Mutations in a minibinder against a PqqD family protein

The target was a PqqD family protein from an Omnitrophica bacterium.

Target sequence: MDLSQRYTIDKDKVTYRIIDNEAVILNLDNGYYYSLNEVGTRIWEAIDKQKDLSQILNFLKEEHQLPERQLKSDLMGLVKDLEKEELIGTYEPQQRLAGLHKITA

Starting binder sequence: SIKMKKYKLPKKIFLLMRSLEEEDEEAIEEIVEELVEEEEEEEISPEILRVLAQLYIDWLRRRRRR

Structure prediction before any mutation:
């Protein structure tokens, strides 16, 4: 996982709302919902706005008085958790669509 | 720190989702308000139920207009 990586939210199966700076996320495919605290919500919003991980880390550094190493570790941990729950996926605009079309169609 | 919590969807939300598959948008808002009002003191707060119902409505709107 590298900081230039960009992720996306699959809006066909994931929907969310932010209440009091905390996200409530529903995954319609697996029947679970999730909550994120304020910092996690800022990261989630940035992913939805298609920021890469380095942009997100810089944003977190500006908002929090925490060591960069800790913020990076926490960011990577959340990204792995979000990916595991299928709430986000890697962004591969041209190559990913072409590969899927070949396999399924 | 950064925290994510995972919860199973309440049974009432699954029932709501089935009830709303055929309803139009204005009827949905009425059904949601009735669901929250009937819920007195269960395992989950009425506020969370309302949020989950609204999440489903938001998703339906995207599906119907895409």
């Amino acid at each position: 996982m590298d900081l230039s990586q960009r992720y996306t939210i699959d809006k066909d199966k994931v929907t969310y709302r932010i209440i009091d700076n905390e996200a409530v996320i529903l995954n319609l495919d697996n029947g679970y919902y999730y909550s994120l605290n304020e910092v996690g919500t800022r990261i989630w919003e940035a992913i939805d706005k298609q920021k890469d991980l380095s942009q997100i880390l810089n944003f977190l550094k500006e908002e929090h008085q925490l060591p960069e190493r800790q913020l990076k570790s926490d960011l990577m941990g959340l990204v792995k958790d979000l990916e595991k729950e299928e709430l986000i996926g890697t962004y591969e605009p041209q190559q990913r669509l072409a590969g899927l079309h070949k396999i399924t169609a | 720190s950064i925290k994510m919590k995972k919860y199973k969807l309440p049974k009432k939300i699954f029932l709501l989702m089935r009830s709303l598959e055929e309803e139009d948008e204005e009827a949905i808002e009425e059904i949601v308000e009735e669901l929250v009002e009937e819920e007195e003191e269960e395992e989950i707060s009425p506020e969370i139920l309302r949020v989950l119902a609204q999440l489903y409505i938001d998703w339906l709107r995207r599906r119907r207009r895409r």

Every structure and outcome here came from computation, not from an assay.

The first design carried L9S/P10D, in a loop following the binder's strand. Leu9 had lain against the target's Leu26, Gly31, Tyr32 and Tyr33, with a backbone hydrogen bond to Gly31, while Pro10 touched Tyr33. The pair appeared to leave predicted affinity far lower than at the start. No reliable binding arrangement emerged, perhaps because two small polar residues were poor cover for this largely nonpolar patch.

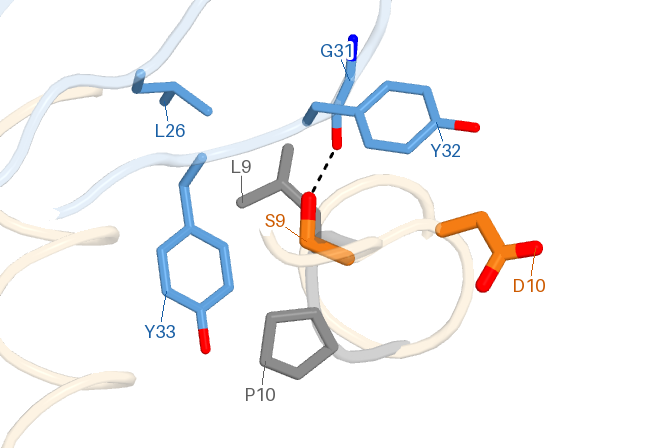
L9S/P10D beside the target's Leu26, Gly31, Tyr32 and Tyr33, with old side chains gray, new ones orange and target residues blue. Only one of the repeated predictions is pictured each time, with dashes for its possible hydrogen bonds; the description keeps to bonds found in a majority of the models.

Y7P/L52I changed the binder's strand and third helix. Both old residues had contacted the target's Tyr33, Tyr7 also through a backbone hydrogen bond. The computed binding call was a loss. Pro7 and Ile52 still reached Tyr33, but that bond disappeared, as did the one from the binder's Leu9 to the target's Gly31. Proline has no amide hydrogen to donate, so it probably disrupted the strand pairing.

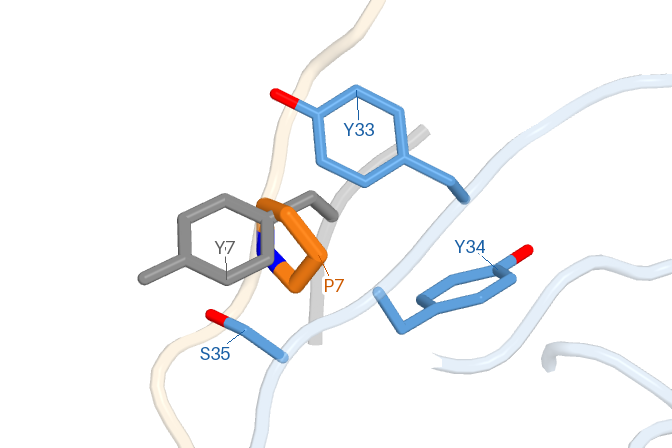
Y7P near the target's Tyr33, Tyr34 and Ser35, with the old binder laid onto the new pose.

In K5R/M17L, the binder's strand residue Lys5 had paired through its backbone with the target's Ser35, and Met17, in the first helix, had grazed the target's Leu28. The mutations were predicted to favor binding, and this design became the current lead. Arg5 kept the backbone bond, while Leu17 made no lasting contact. The contacts did not explain the gain.

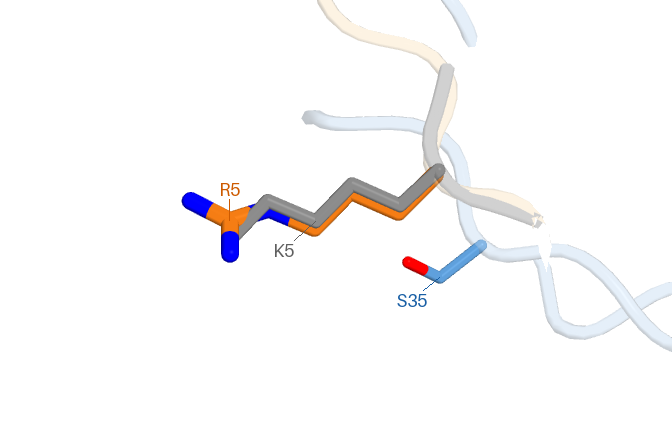
K5R beside the target's Ser35.

K6L/L55D came next. The binder's Lys6 had rested on the target's Tyr32 and Tyr34 and formed a salt bridge with Glu85. Leu55, in the third helix, had sat among the target's Thr15, Tyr16, Arg17, Val24 and Leu26. I'd call the pair a heavy loser for predicted binding. The complex could not be placed with confidence. Losing a salt bridge or burying a carboxylate could each have been responsible.

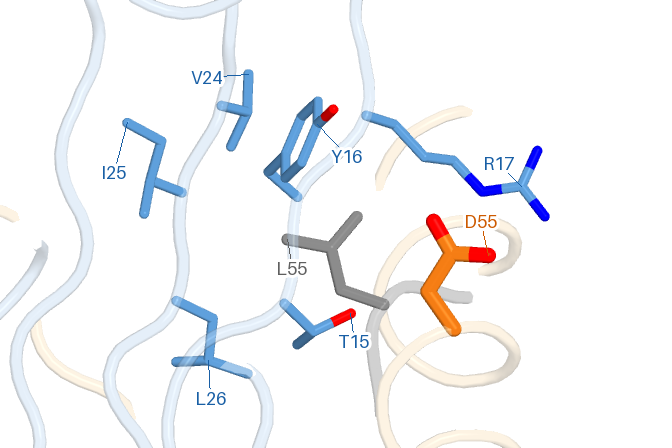
L55D laid onto the earlier pose, among the target's Thr15, Tyr16, Arg17, Val24, Ile25 and Leu26.

K3D/W59N altered the binder's opening loop and third helix. Lys3 had made backbone hydrogen bonds with the target's Asn37, while Trp59 covered Thr15 and Leu28 and bonded to the backbone of Asp12. The mutations weakened modelled binding. Asp3 preserved its predecessor's contacts. Asn59 bonded to the target's Lys11 backbone instead and still touched Thr15 and Leu28, but probably buried less surface than the indole ring had.

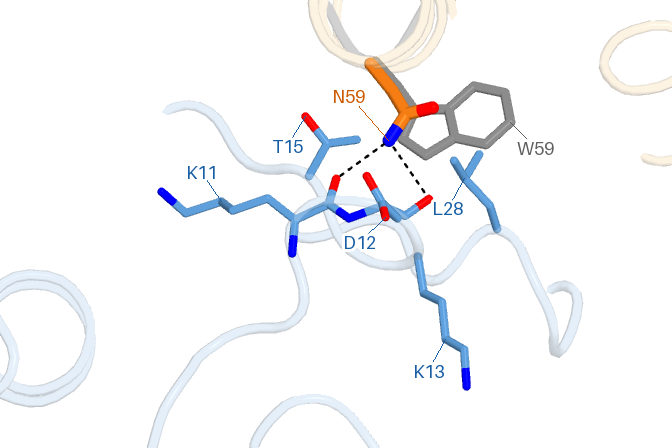
W59N near the target's Lys11, Asp12, Thr15 and Leu28.

K3P/K11E again replaced the binder's Lys3, along with Lys11 in its first helix, which had no regular partner on the target. Predicted affinity seemed to end up higher, and the design became the current lead. Pro3 leaned on the target's Asn37 without the hydrogen bonds, and the binder's Ser1 switched its bond from Asn37 to Asp74. Glu11 stayed clear of the target. Proline may have stiffened the loop usefully, though the credit could not be assigned to either mutation.

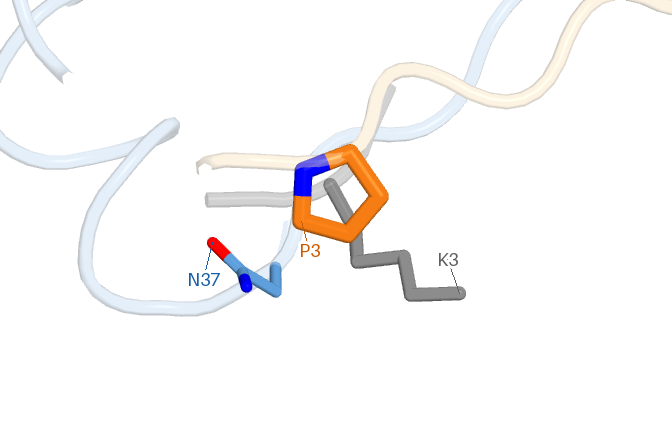
K3P beside the target's Asn37.

D58Y/W59L changed neighbors in the binder's third helix. Asp58 had formed a salt bridge with the target's Arg17, and Trp59 had engaged Asp12, Thr15 and Leu28. The computed call was a large loss against the current lead. Tyr58 settled on Thr15, and Leu59 touched Lys13, Val14, Thr15, Leu26 and Leu28. This nonpolar contact apparently could not replace the salt bridge and the tryptophan's hydrogen bond.

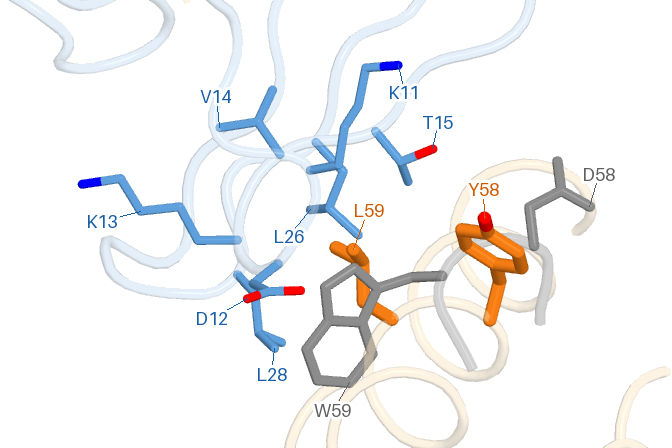
D58Y/W59L near the target's Asp12, Lys13, Val14, Thr15, Leu26 and Leu28.

Y7E/R63L replaced the binder's Tyr7, paired with and resting on the target's Tyr33, and Arg63, which brushed Asp12 from the third helix. The combination disfavored binding in the prediction. Glu7 retained both the backbone bond and contact with Tyr33, while Leu63 lost touch with the target. Glutamate may have been a poorer partner for an aromatic ring, or the positive charge near Asp12 may have mattered.

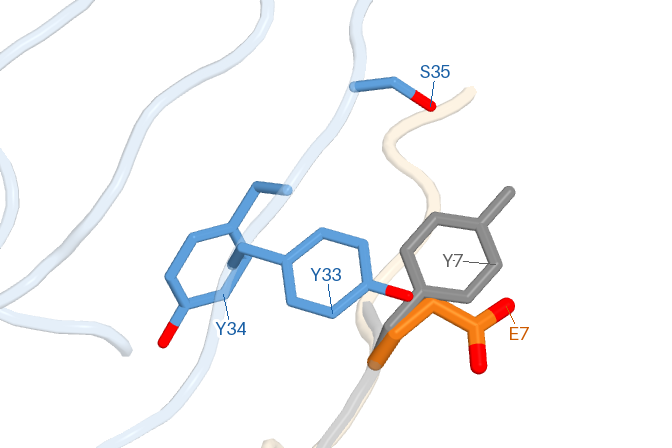
Y7E alongside the target's Tyr33, Tyr34 and Ser35.

In V36A/I44L, the binder's Val36 lay in the second helix without a stable target contact, and Ile44, in the following loop, only just reached the target's Tyr33. I'd call this a predicted winner, and it became the current lead. Ala36 remained off the interface, while Leu44 rested properly on Tyr33. Branching farther from the backbone may have helped leucine meet the ring, although an indirect effect of Ala36 was also possible.

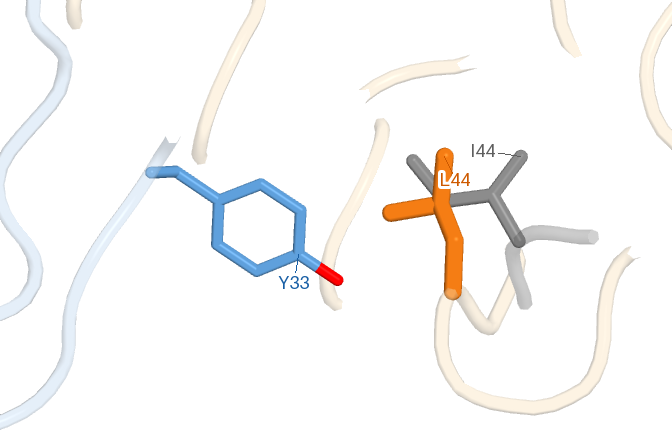
I44L beside the target's Tyr33.

E21G/L55M paired a binder loop position that had no persistent target contact with Leu55, which now touched the target's Thr15 to Arg17 and Val24 to Leu26. The mutations greatly weakened predicted binding. Gly21 made no contact and Met55 kept all the leucine's partners, so these contacts offered little explanation, though the binder's Arg18 and Arg62 each lost a hydrogen bond. Added flexibility at either mutated site might have been costly.

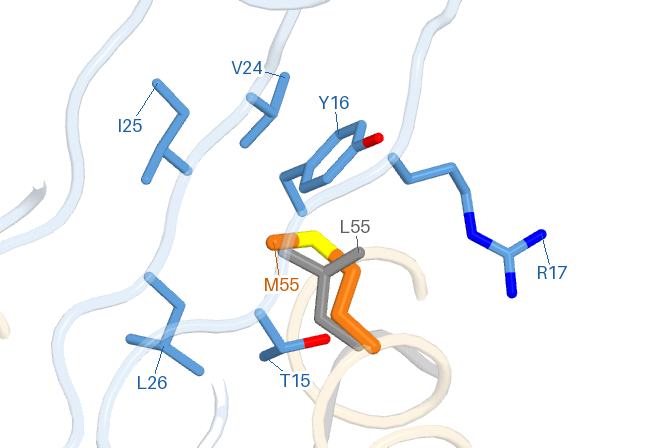
L55M among the target's Thr15, Tyr16, Arg17, Val24, Ile25 and Leu26.

W59V/R62Y changed the far end of the binder's third helix. Trp59 had bonded to the backbone of the target's Lys11 and Asp12 while covering Thr15 and Leu28, and Arg62 had bonded to that of Lys11 and Val14. Computed affinity appeared to fall much lower. Val59 still touched Thr15 and Leu28, and Tyr62 lay against Lys11 and Asp12, but neither made hydrogen bonds. This stretch of target backbone probably needed well-placed donors.

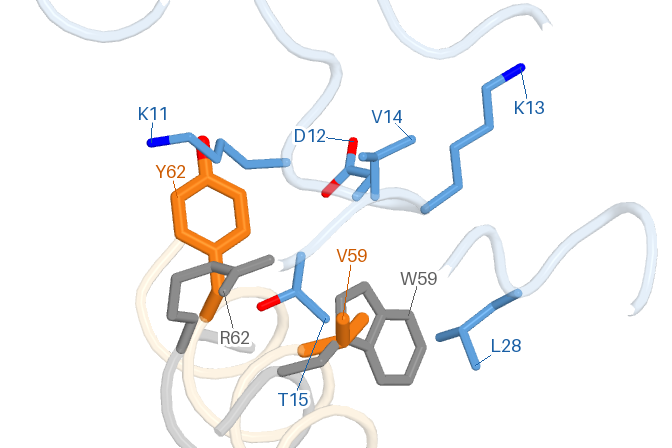
W59V/R62Y near the target's Lys11, Asp12, Val14, Thr15 and Leu28.

I28V/E43H involved the binder's Ile28, in the second helix and without regular target contact, and its loop residue Glu43, which skimmed the target's Tyr33. The predicted binding call was a loss. His43 gained both hydrogen bonding and packing with Tyr33, which left the result unexplained. Val28, still off the interface, might have supported the binder's own fold less well.

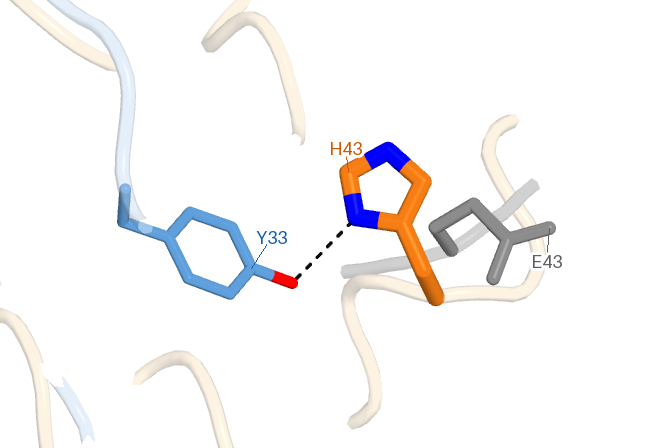
E43H beside the target's Tyr33.

In E23G/V51I, the binder's loop residue Glu23 had no consistent target partner, and Val51, in the third helix, sat against the target's Val24. The pair strongly disfavored modelled binding. Gly23 remained out of contact, while Ile51 reached Ile19 as well as Val24, and the binder's Arg62 lost its bond to the target's Lys11. The extra methyl may have nudged the helix, or glycine may have loosened the loop.

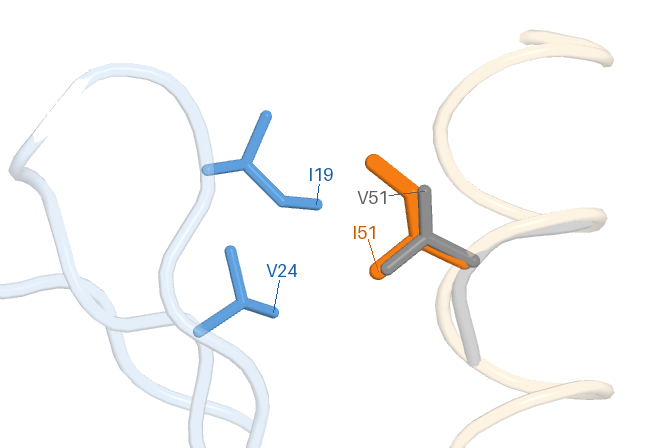
V51I against the target's Ile19 and Val24.

I2P/Y56K replaced the binder's Ile2, which had nestled against the target's Val39, Asp74 and Leu78, and Tyr56, which lay on Leu28 from the third helix. I'd call it a loser by a wide margin in the prediction. The binder shifted, with Pro2 only grazing the target's Asn37 and Lys56 holding no contact. Two hydrophobic anchors had probably been released together.

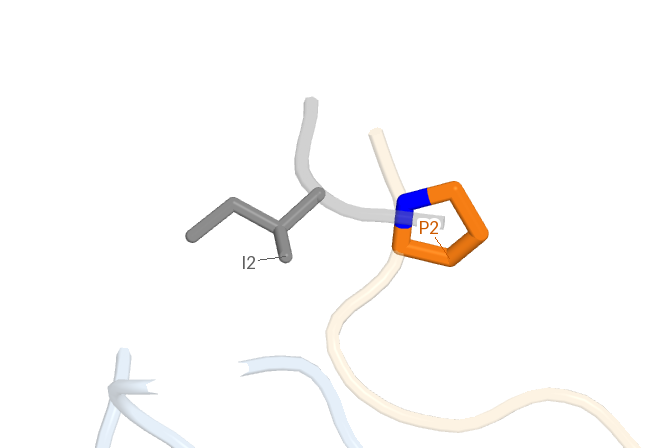
I2P, with the old binder laid onto the new pose and no target residue close enough to draw.

S1M/R5Y changed two binder residues that had bonded through their backbones, Ser1 to the target's Asp74 and Arg5 to Ser35. The mutations weakened computed binding. Met1 and Tyr5 kept those bonds, so the contacts gave no reason for the decline.

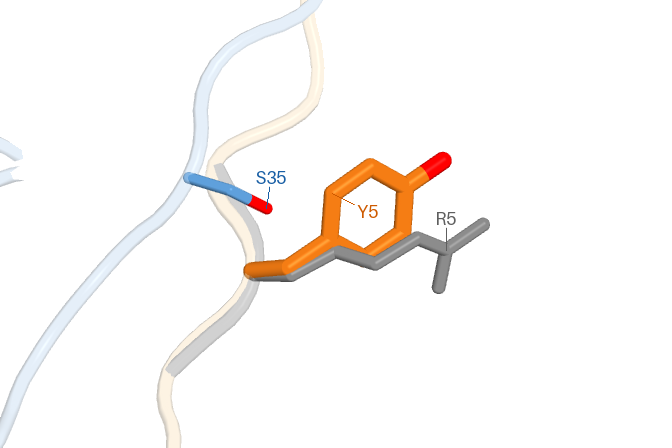
R5Y beside the target's Ser35.

In M4Q/F14I, the binder's Met4 had reached from the opening loop to the target's Tyr34, Leu36, Asp81 and Leu82, and Phe14, in the first helix, had covered Leu28 and Gly31. Predicted affinity seemed to be left far lower. Gln4 made only glancing contacts, and Ile14 scarcely met Gly31. A polar amide likely suited the mostly greasy pocket poorly, and isoleucine lacked the ring's reach.

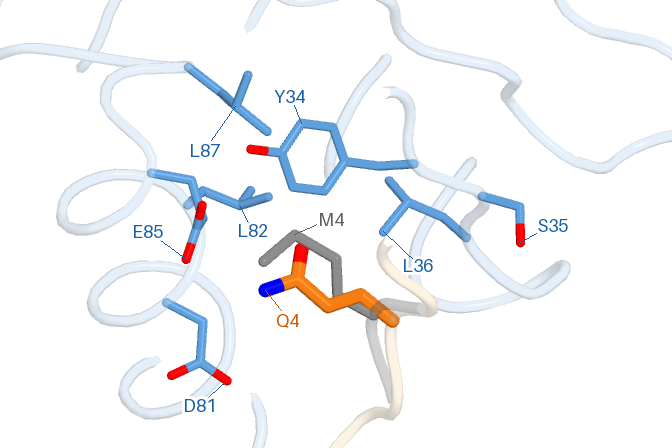
M4Q near the target's Tyr34, Leu36, Asp81, Leu82 and Glu85.

Y56K/R64A again removed the binder's Tyr56 from the target's Leu28, this time alongside Arg64, a third-helix residue without a steady partner. The computed call was a loss. Neither new residue held the target, and the binder's Leu44 and Leu52 came off the target's Tyr33. The tyrosine probably helped seat the helix. The milder drop than with I2P/Y56K suggested that Ile2 mattered too.

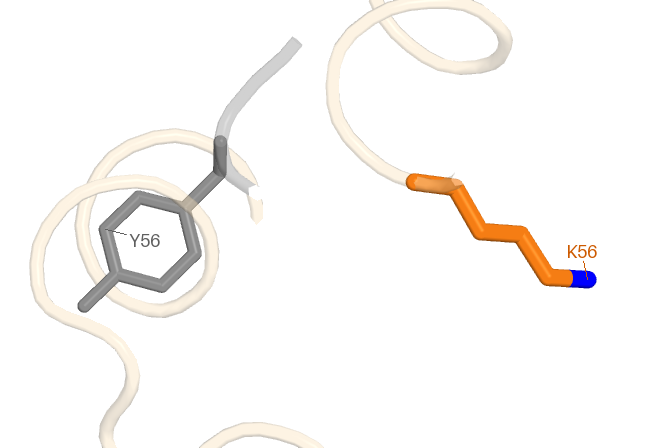
Y56K, with the old binder laid onto the new pose and no target residue near enough to show.

F14Q/L55I replaced the binder's Phe14, on the target's Leu28 and Gly31, and Leu55, set between the target strands bearing Thr15 and Leu26. The pair was predicted to disfavor binding. Gln14 kept only Gly31, while Ile55 merely brushed Thr15, Arg17 and Leu26. Since isoleucine is as hydrophobic as leucine, the poorer fit pointed to shape.

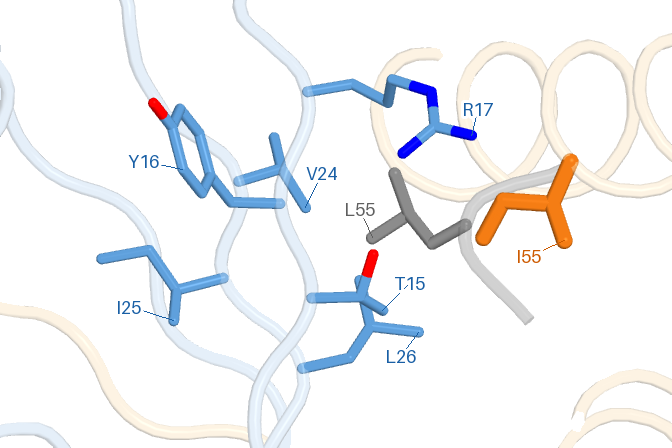
L55I among the target's Thr15, Tyr16, Arg17, Val24, Ile25 and Leu26.

L55Q/R63K changed the same well-enclosed binder leucine and Arg63, which lightly touched the target's Asp12. I'd call it a severe loser for modelled binding. Gln55 hydrogen-bonded to the backbone of the target's Thr15 and Val24 but no longer packed against Val24, Ile25 or Leu26, and Lys63 made no lasting contact. The new bonds apparently did not repay the lost hydrophobic fit.

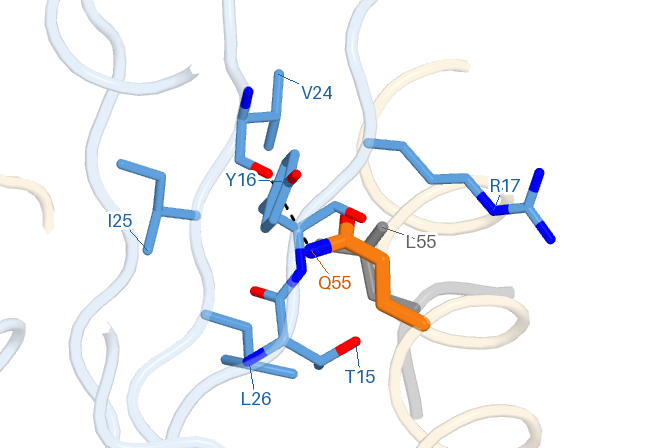
L55Q among the target's Thr15, Tyr16, Arg17, Val24, Ile25 and Leu26.

The best design overall combined K5R/M17L, K3P/K11E and V36A/I44L. It was predicted to bind far better than the starting binder, with a confidently modelled interface.

Final binder sequence: SIPMRKYKLPEKIFLLLRSLEEEDEEAIEEIVEELAEEEEEEELSPEILRVLAQLYIDWLRRRRRR

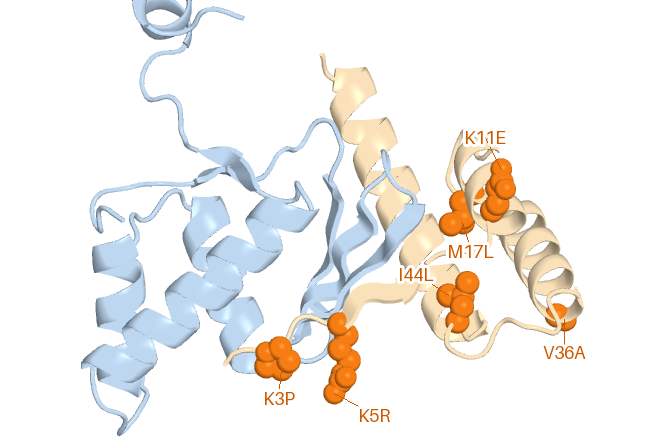
The whole final complex, with the target pale blue, the binder pale orange and side chains that differ from the start as orange spheres.

Because mutations came in pairs, preferences at single positions remained inferences. The predictions favored a binder strand pairing through positions 5 and 7 with the target's Ser35 and Tyr33, extended by Leu9 bonding to Gly31. Around it, they favored hydrophobic side chains at binder positions 2 and 4 for the target's Val39, Leu78, Leu36 and Leu82, lysine at 6 near Glu85, and Tyr7 and Leu44 against Tyr33. Proline was accepted at loop position 3, but fared poorly at 2 and 7.

In the binder's third helix, the predictions favored leucine at 55, where designs with aspartate, methionine, isoleucine or glutamine all lost ground. They also favored aspartate at 58 opposite the target's Arg17, Trp59 and Arg62 as donors to the target backbone at Lys11, Asp12 and Val14, and aromatic rings at binder positions 14 and 56 over the target's Leu28. The changes to avoid, by these predictions, were polar residues at hydrophobic anchors, interruptions of the strand pairing and possibly glycines at binder positions 21 and 23. Added contacts alone were no guarantee of better predicted binding.